# Editing a minibinder against a bacterial DNA cytosine methyltransferase

Target, a bacterial DNA cytosine methyltransferase (possibly a single domain): MQDANYKMMKTNKQLIGIDLFAGAGGLSLGAEMAGISMRYAVEADAYAAASYKRNFKNATVFCEDIRKLSADKLNTQPVFIIMGGPPCQGFSLSNTKTRDMSNPNNRMFEEFLRFVDKIAPTWFVFENVYG

Starting minibinder, 94 residues: MLKYPILIMLLLKYLLEQEDEDEIKVATIDLTSDDEEEPTLESIKKKIKIIEEDEELDEDVDEILKRLVKVAKRNAKRKKGGKKPPVIVIRFTV

The predicted pose of the binder on its target:
């Protein structure tokens, strides 16, 4: 019986998720309810990161500026899905063509693309909020 | 707020059921007008719009969607079999 349990652990296929703008974890909660295992989360706000860590105890939370975080640190195993809903402060779909990289929200979208490009997940979901 | 995680769960469950397709799916879902008291799998299916793989994006398509599709195509060229990963854009307004 021990050998069967060992093999289950080695062959357990997990759908690994990453949440790049985690906040308190709304996207991650929906993902875990759907059977995805959240492995990594990135959230620069210390309060929100602490809340996420409390609610998602099996995830490693990077409480730092995503612009300074290497995607290689999250690329430690095959990733099924990357999700991100960058902060909606000043962000607008109608203005994305006319905004430059000095706008923090356009930069956050570029960071999302950087992680997706490097990690090449099976799925990725970008949440876009009009405001 | 409990409504949002349930919507995301239902969306992801629906998308995971589509995983055996041979081509990349680019889909959008608009959650801005969901006034239903409880979200259901059926209501989520009605809100999902699939963009065909060969469809040329015109100028009324969001710049974000164009950028995401471009990355998906690049990732597909690097992956075995040439299949493009699915790209999902969730649109949400208050």

The site had three parts. Binder helix 1 lay against the target helix spanning Gly26 to Ala34. Binder helix 3 covered a hydrophobic patch including target Phe109, Phe112, Phe124 and Phe126, and binder strand 3 paired with the target backbone from Phe124 to Tyr130.

All structures were computer models, and effects on binding were predicted from them, not measured. Each variant was made by editing the template, the best binder up to that point.

## 1. Positions 88 and 90

This variant had leucine in place of Ile88 and valine in place of Ile90. Both isoleucines touched target Val125, with Ile88 also meeting target Trp123 and Ile90 target Glu127. It scored about level with the template, which was retained. Leu88 kept only part of its packing and backbone pairing, while Val90 kept just its backbone bonds, suggesting some latitude for aliphatic side chains here.

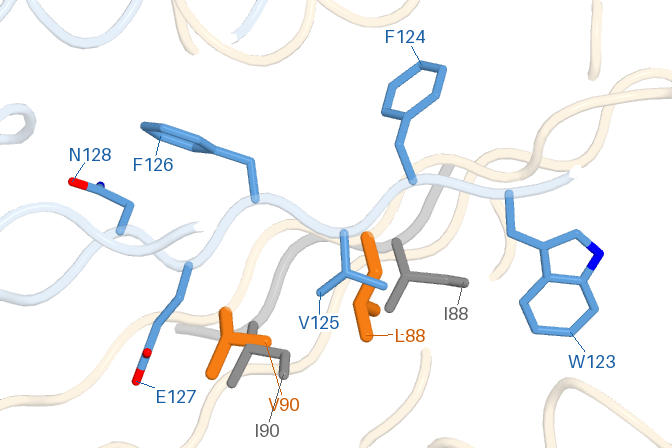
Leucine in place of Ile88 and valine in place of Ile90, with old side chains gray, new ones orange and target Trp123 to Asn128 blue. Dashes in these pictures mark polar contacts in a single prediction; a bond that most other predictions lack is treated as absent in the text.

## 2. Position 93

Lysine was put in place of Thr93, which rested on target Tyr130. The edit was predicted to be tolerated, without gain, and was not kept. Lys93 only grazed the ring, so the threonine contact had probably contributed little.

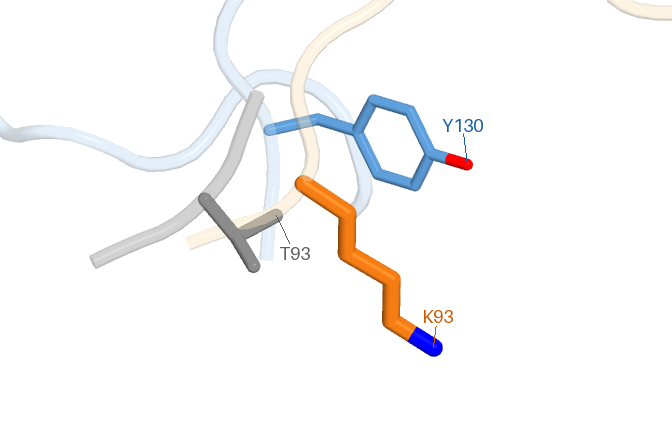
Lysine in place of Thr93, beside target Tyr130.

## 3. Position 85

Alanine stood in place of Pro85, which had brushed target Pro121, Thr122 and Phe124. Predicted affinity was essentially unchanged, and the template stayed. Ala85 also made only glancing contacts, and the rigid proline ring appeared dispensable.

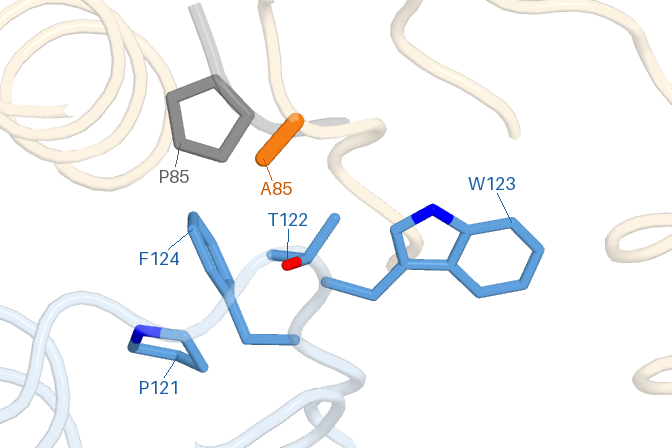
Alanine in place of Pro85, near target Pro121 to Phe124.

## 4. Positions 67 and 91

The edits were alanine in place of Arg67 and glutamine in place of Arg91. Arg67 had lain against target Phe109 and Leu113 and formed a salt bridge with target Glu110; Arg91 had touched target Tyr130. The variant scored much like the template and was set aside. Ala67 retained only the phenylalanine contact, while Gln91 added a hydrogen bond to the tyrosine. Either the salt bridge mattered little or new contacts offset its loss.

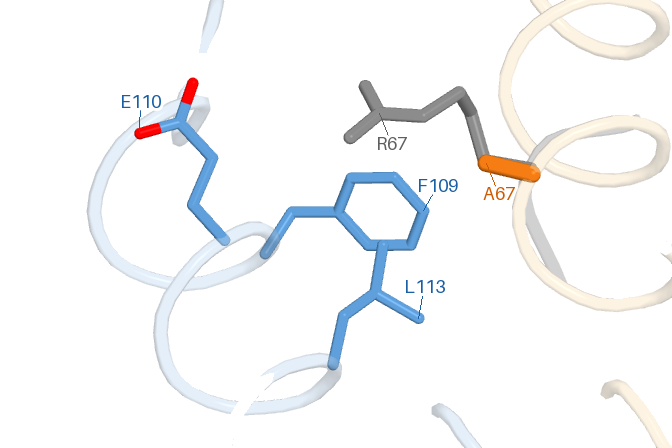
Alanine in place of Arg67, with target Phe109, Glu110 and Leu113.

## 5. Positions 85 and 92

Strand 3 received valine in place of Pro85 and tyrosine in place of Phe92. The proline had scarcely reached the target, whereas the phenylalanine sat against target Val129. Together the edits were predicted to boost binding, and this became the template.

Val85 packed against target Phe124, which also gained a backbone hydrogen bond from binder Pro86. Tyr92 kept the old contacts and hydrogen-bonded to target Glu127. Valine's preference for strands or tyrosine's hydroxyl could have been responsible.

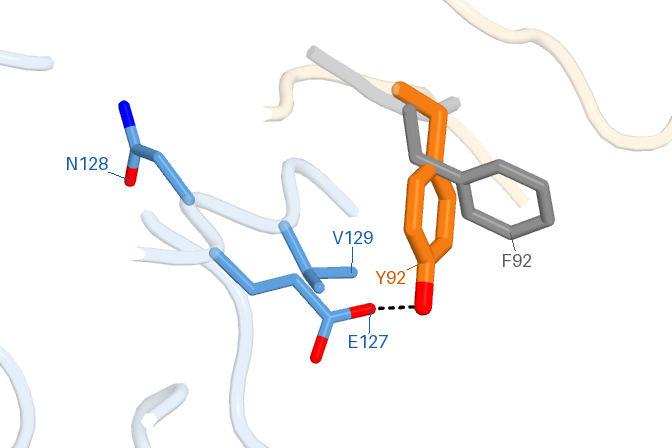
Tyrosine in place of Phe92, with target Glu127, Asn128 and Val129.

## 6. Positions 9 and 78

This variant carried arginine in place of Met9 and leucine in place of Arg78. Met9 had covered target Gly30, Met33 and Ala34, while Arg78 held target Asp117 through a salt bridge and a hydrogen bond to its backbone. Predicted affinity was lower. Arg9 preserved the packing and bonded to the backbone of target Met33, but Leu78 made no lasting contact. The cost may have come from the lost charge pair or from placing a charge on a nonpolar surface.

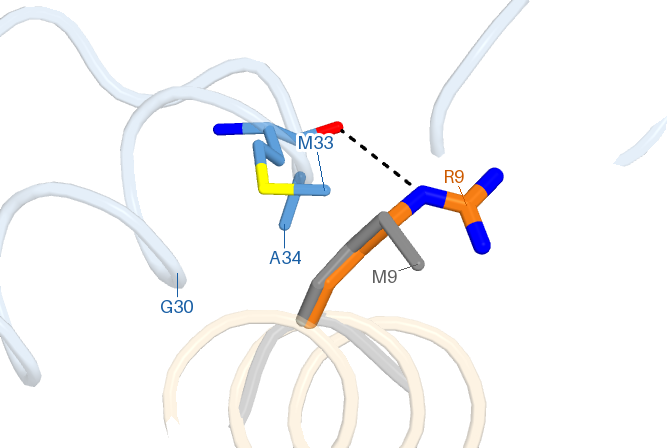
Arginine in place of Met9, with target Gly30, Met33 and Ala34.

## 7. Positions 8 and 16

Helix 1 took tryptophan in place of Ile8 and alanine in place of Leu16. Ile8 had touched target Leu27 and Gly30, and Leu16 target Phe80 and Trp123. The variant scored far below the template. Trp8 exchanged target Gly30 for Val125, Ala16 hardly reached target Phe80, and binder Tyr4 lost its packing against the target helix. The large indole may have displaced helix 1, while alanine left aromatic surface uncovered.

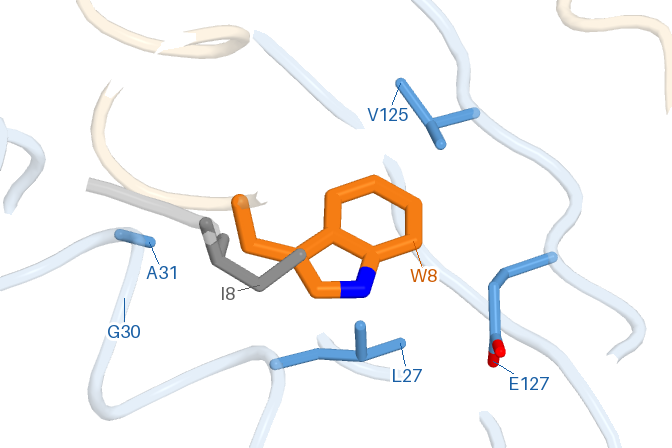
Tryptophan in place of Ile8, near target Leu27, Gly30 and Val125.

## 8. Positions 16 and 86

Methionine in place of Leu16 was combined with arginine in place of Pro86. Both old residues touched target Trp123; Leu16 also met target Phe80, and Pro86 paired with target Phe124. The edits were expected to enhance affinity greatly, and both entered the template.

Met16 kept the same aromatic partners, and Arg86 added a backbone hydrogen bond to target Thr122. Unlike proline, arginine has a backbone NH to donate, so longer strand pairing was a plausible cause, although flexible methionine may also have fitted better. Binder Tyr92 lost its bond to target Glu127, suggesting that bond was not essential.

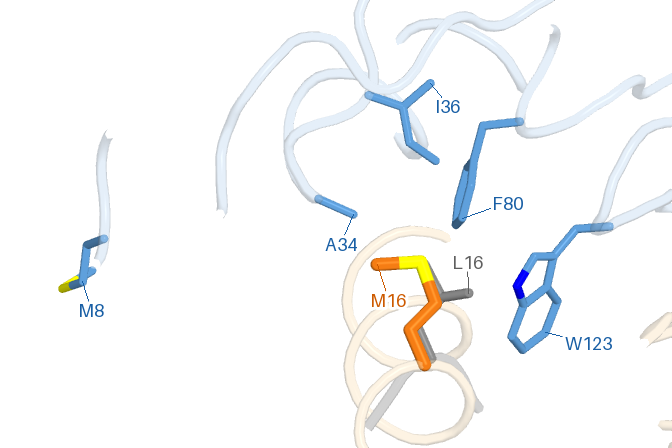
Methionine in place of Leu16, near target Ile36, Phe80 and Trp123.

## 9. Positions 67 and 90

Valine went in place of Arg67 and histidine in place of Ile90. The arginine had engaged target Phe109, Glu110 and Leu113, and the isoleucine target Val125 and Glu127. Predicted affinity was much lower. Val67 touched only target Phe109, and His90 kept its backbone pairing but lost target Val125. Similar losses had been tolerated with Ala67 and Val90, so a poorly accommodated polar ring, or valine's weak helix preference, seemed a likelier cause.

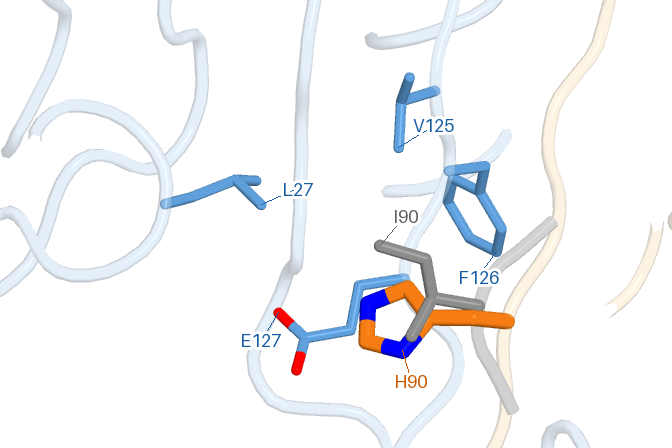
Histidine in place of Ile90, with target Leu27, Val125, Phe126 and Glu127.

## 10. Positions 63 and 68

Helix 3 received serine in place of Glu63 and glutamate in place of Leu68. Glu63 had only skimmed target Thr98, while Leu68 nestled among target Phe109, Phe112, Phe124 and Phe126. The combination was predicted to be severely damaging. Neither new residue held a stable contact, and binder Ile64 and Arg67 lost some packing. The aromatic patch was probably a poor environment for a carboxylate.

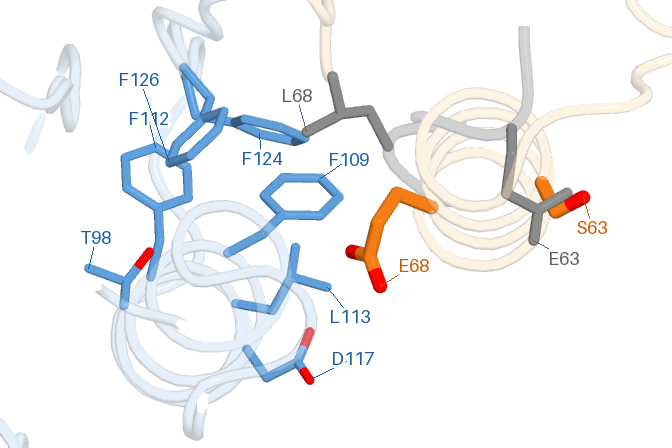
Glutamate in place of Leu68 and serine in place of Glu63, with target Thr98, Phe109, Phe112, Phe124 and Phe126.

## 11. Positions 8 and 91

This variant had threonine in place of Ile8, which touched target Leu27 and Gly30, and methionine in place of Arg91, which touched target Tyr130. It was predicted to diminish binding sharply. Thr8 kept the same neighbors, but Met91 left the tyrosine, and packing thinned elsewhere. A hydroxyl at a nonpolar contact and the lost ring contact could each have contributed.

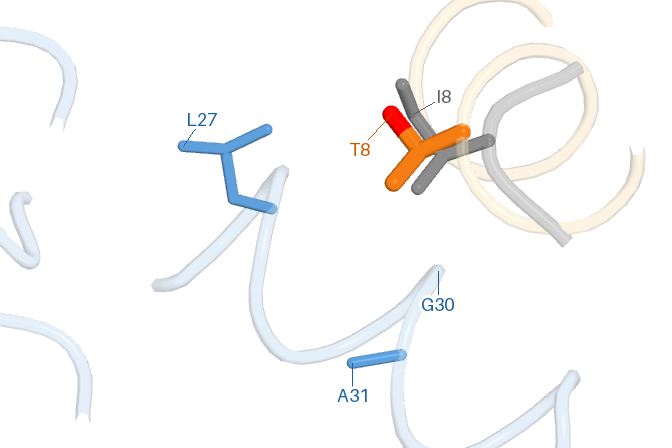
Threonine in place of Ile8, with target Leu27, Gly30 and Ala31.

## 12. Positions 9 and 64

The edits were isoleucine in place of Met9 and leucine in place of Ile64. Met9 had spanned target Gly30, Met33 and Ala34, and Ile64 target Phe91, Phe109 and Phe126. The variant scored far below the template. Ile9 no longer reached target Ala34, and Leu64 lost target Phe91. Both remained hydrophobic, which pointed to side-chain length or branching as the problem.

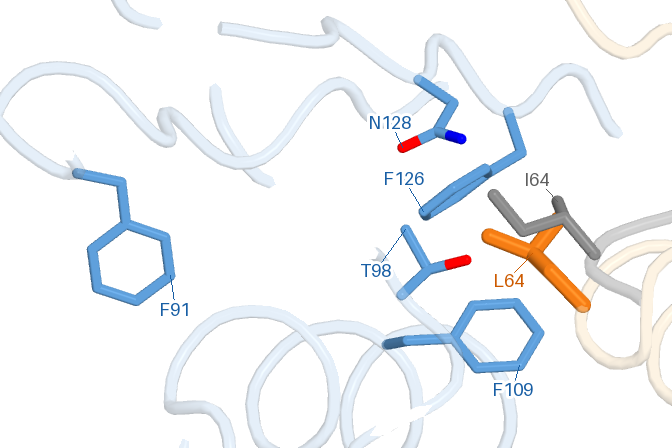
Leucine in place of Ile64, near target Phe91, Phe109 and Phe126.

## 13. Positions 68 and 94

Tyrosine in place of Leu68 accompanied phenylalanine in place of Val94. Leu68 had occupied the target's phenylalanine patch, while Val94 lightly brushed target Tyr130 and Gly131. These edits were expected to reduce affinity greatly. Tyr68 kept the leucine's partners and added target Leu113, and Phe94 met target Val129. Those contacts did not explain the drop, though the larger, more polar tyrosine may have fitted poorly.

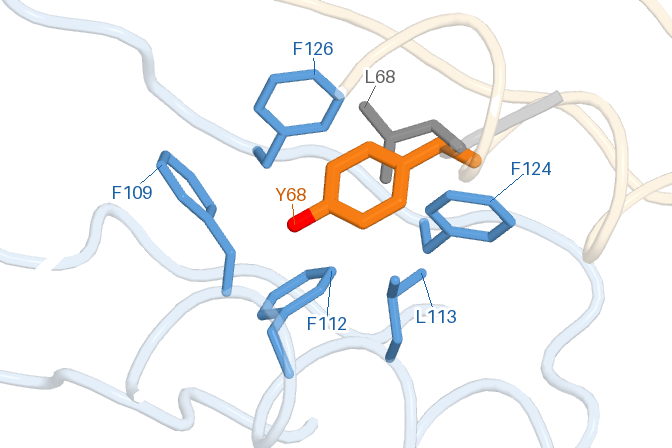
Tyrosine in place of Leu68, with target Phe109, Phe112, Leu113, Phe124 and Phe126.

## 14. Positions 15 and 68

Isoleucine stood in place of Leu15, which touched target Trp123, and glycine in place of Leu68, which sat in the phenylalanine patch. Predicted affinity was far lower. Ile15 retained its contact, but Gly68 scarcely met the target. Glycine probably left a cavity and loosened helix 3, although its effect was not isolated.

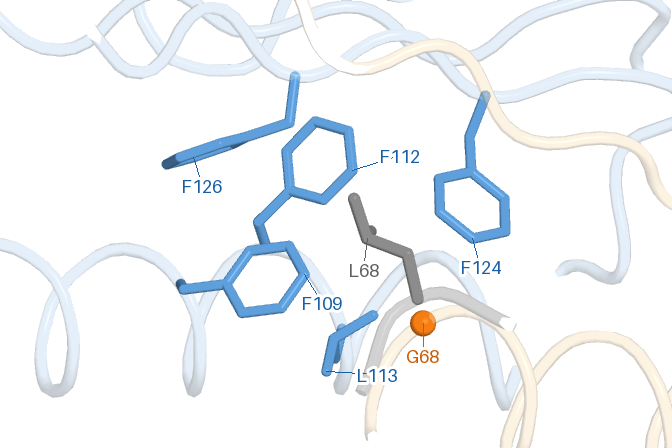
Glycine in place of Leu68, facing target Phe109, Phe112, Phe124 and Phe126.

## 15. Position 5

Lysine was put in place of Pro5, which lay against target Leu29. This edit alone was predicted to be highly damaging. Lys5 kept that contact and added target Gly26, so the contacts offered no explanation. Proline may have helped shape the start of helix 1.

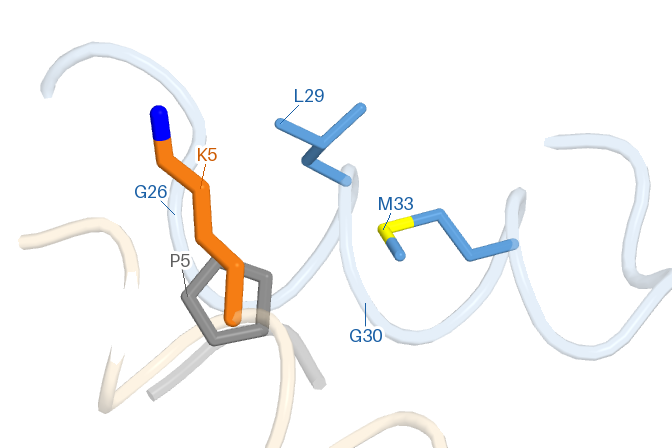
Lysine in place of Pro5, with target Gly26, Leu29, Gly30 and Met33.

## 16. Position 93

Tyrosine was put in place of Thr93, which in this template only grazed target Tyr130. The variant scored above the template and replaced it. Tyr93 packed against the target tyrosine, and its broad aromatic face probably suited that ring better than threonine or lysine had.

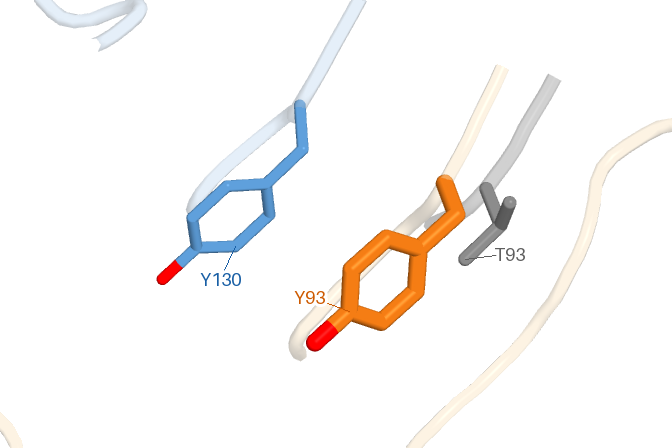
Tyrosine in place of Thr93, beside target Tyr130.

## The best design and what the predictions favored

Variant 16 was the best overall and scored far above the starting binder. It carried Met16, Val85, Arg86, Tyr92 and Tyr93.

Final sequence: MLKYPILIMLLLKYLMEQEDEDEIKVATIDLTSDDEEEPTLESIKKKIKIIEEDEELDEDVDEILKRLVKVAKRNAKRKKGGKKVRVIVIRYYV

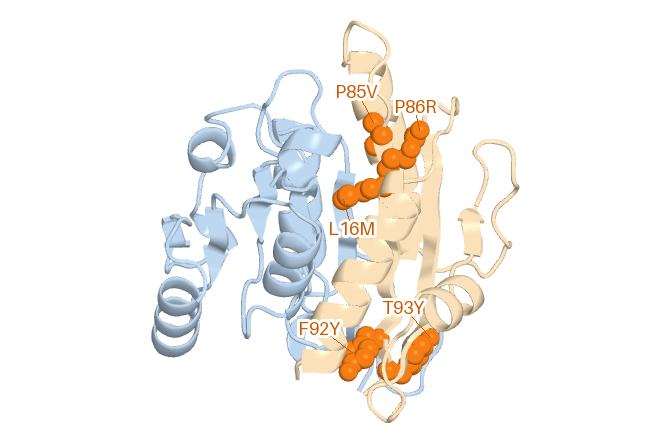
The final complex, with the target pale blue, the binder pale orange and side chains that differ from the start as orange spheres.

On the binder's helices, the predictions favored closely fitted nonpolar side chains: Pro5, Ile8 and Met9 against the target helix, Met16 against target Phe80 and Trp123, and Ile64 and Leu68 on the phenylalanine patch. Binder Arg74 and Arg78 supplied positive charge beside target Asp117, while Arg67 appeared less critical.

Along binder strand 3, they favored extended backbone pairing, with Val85 and Arg86 replacing prolines, aliphatic residues at 88 and 90, arginine or glutamine at 91, and aromatic rings at 92 and 93 against target Val129 and Tyr130.

They disfavored lysine at binder position 5. Other choices to avoid, less certain because they came in paired edits, included tryptophan or threonine at 8, altered branching at 9 and 64, alanine at 16, leucine at 78, histidine at 90 and, most consistently, a charged, aromatic or absent side chain at 68.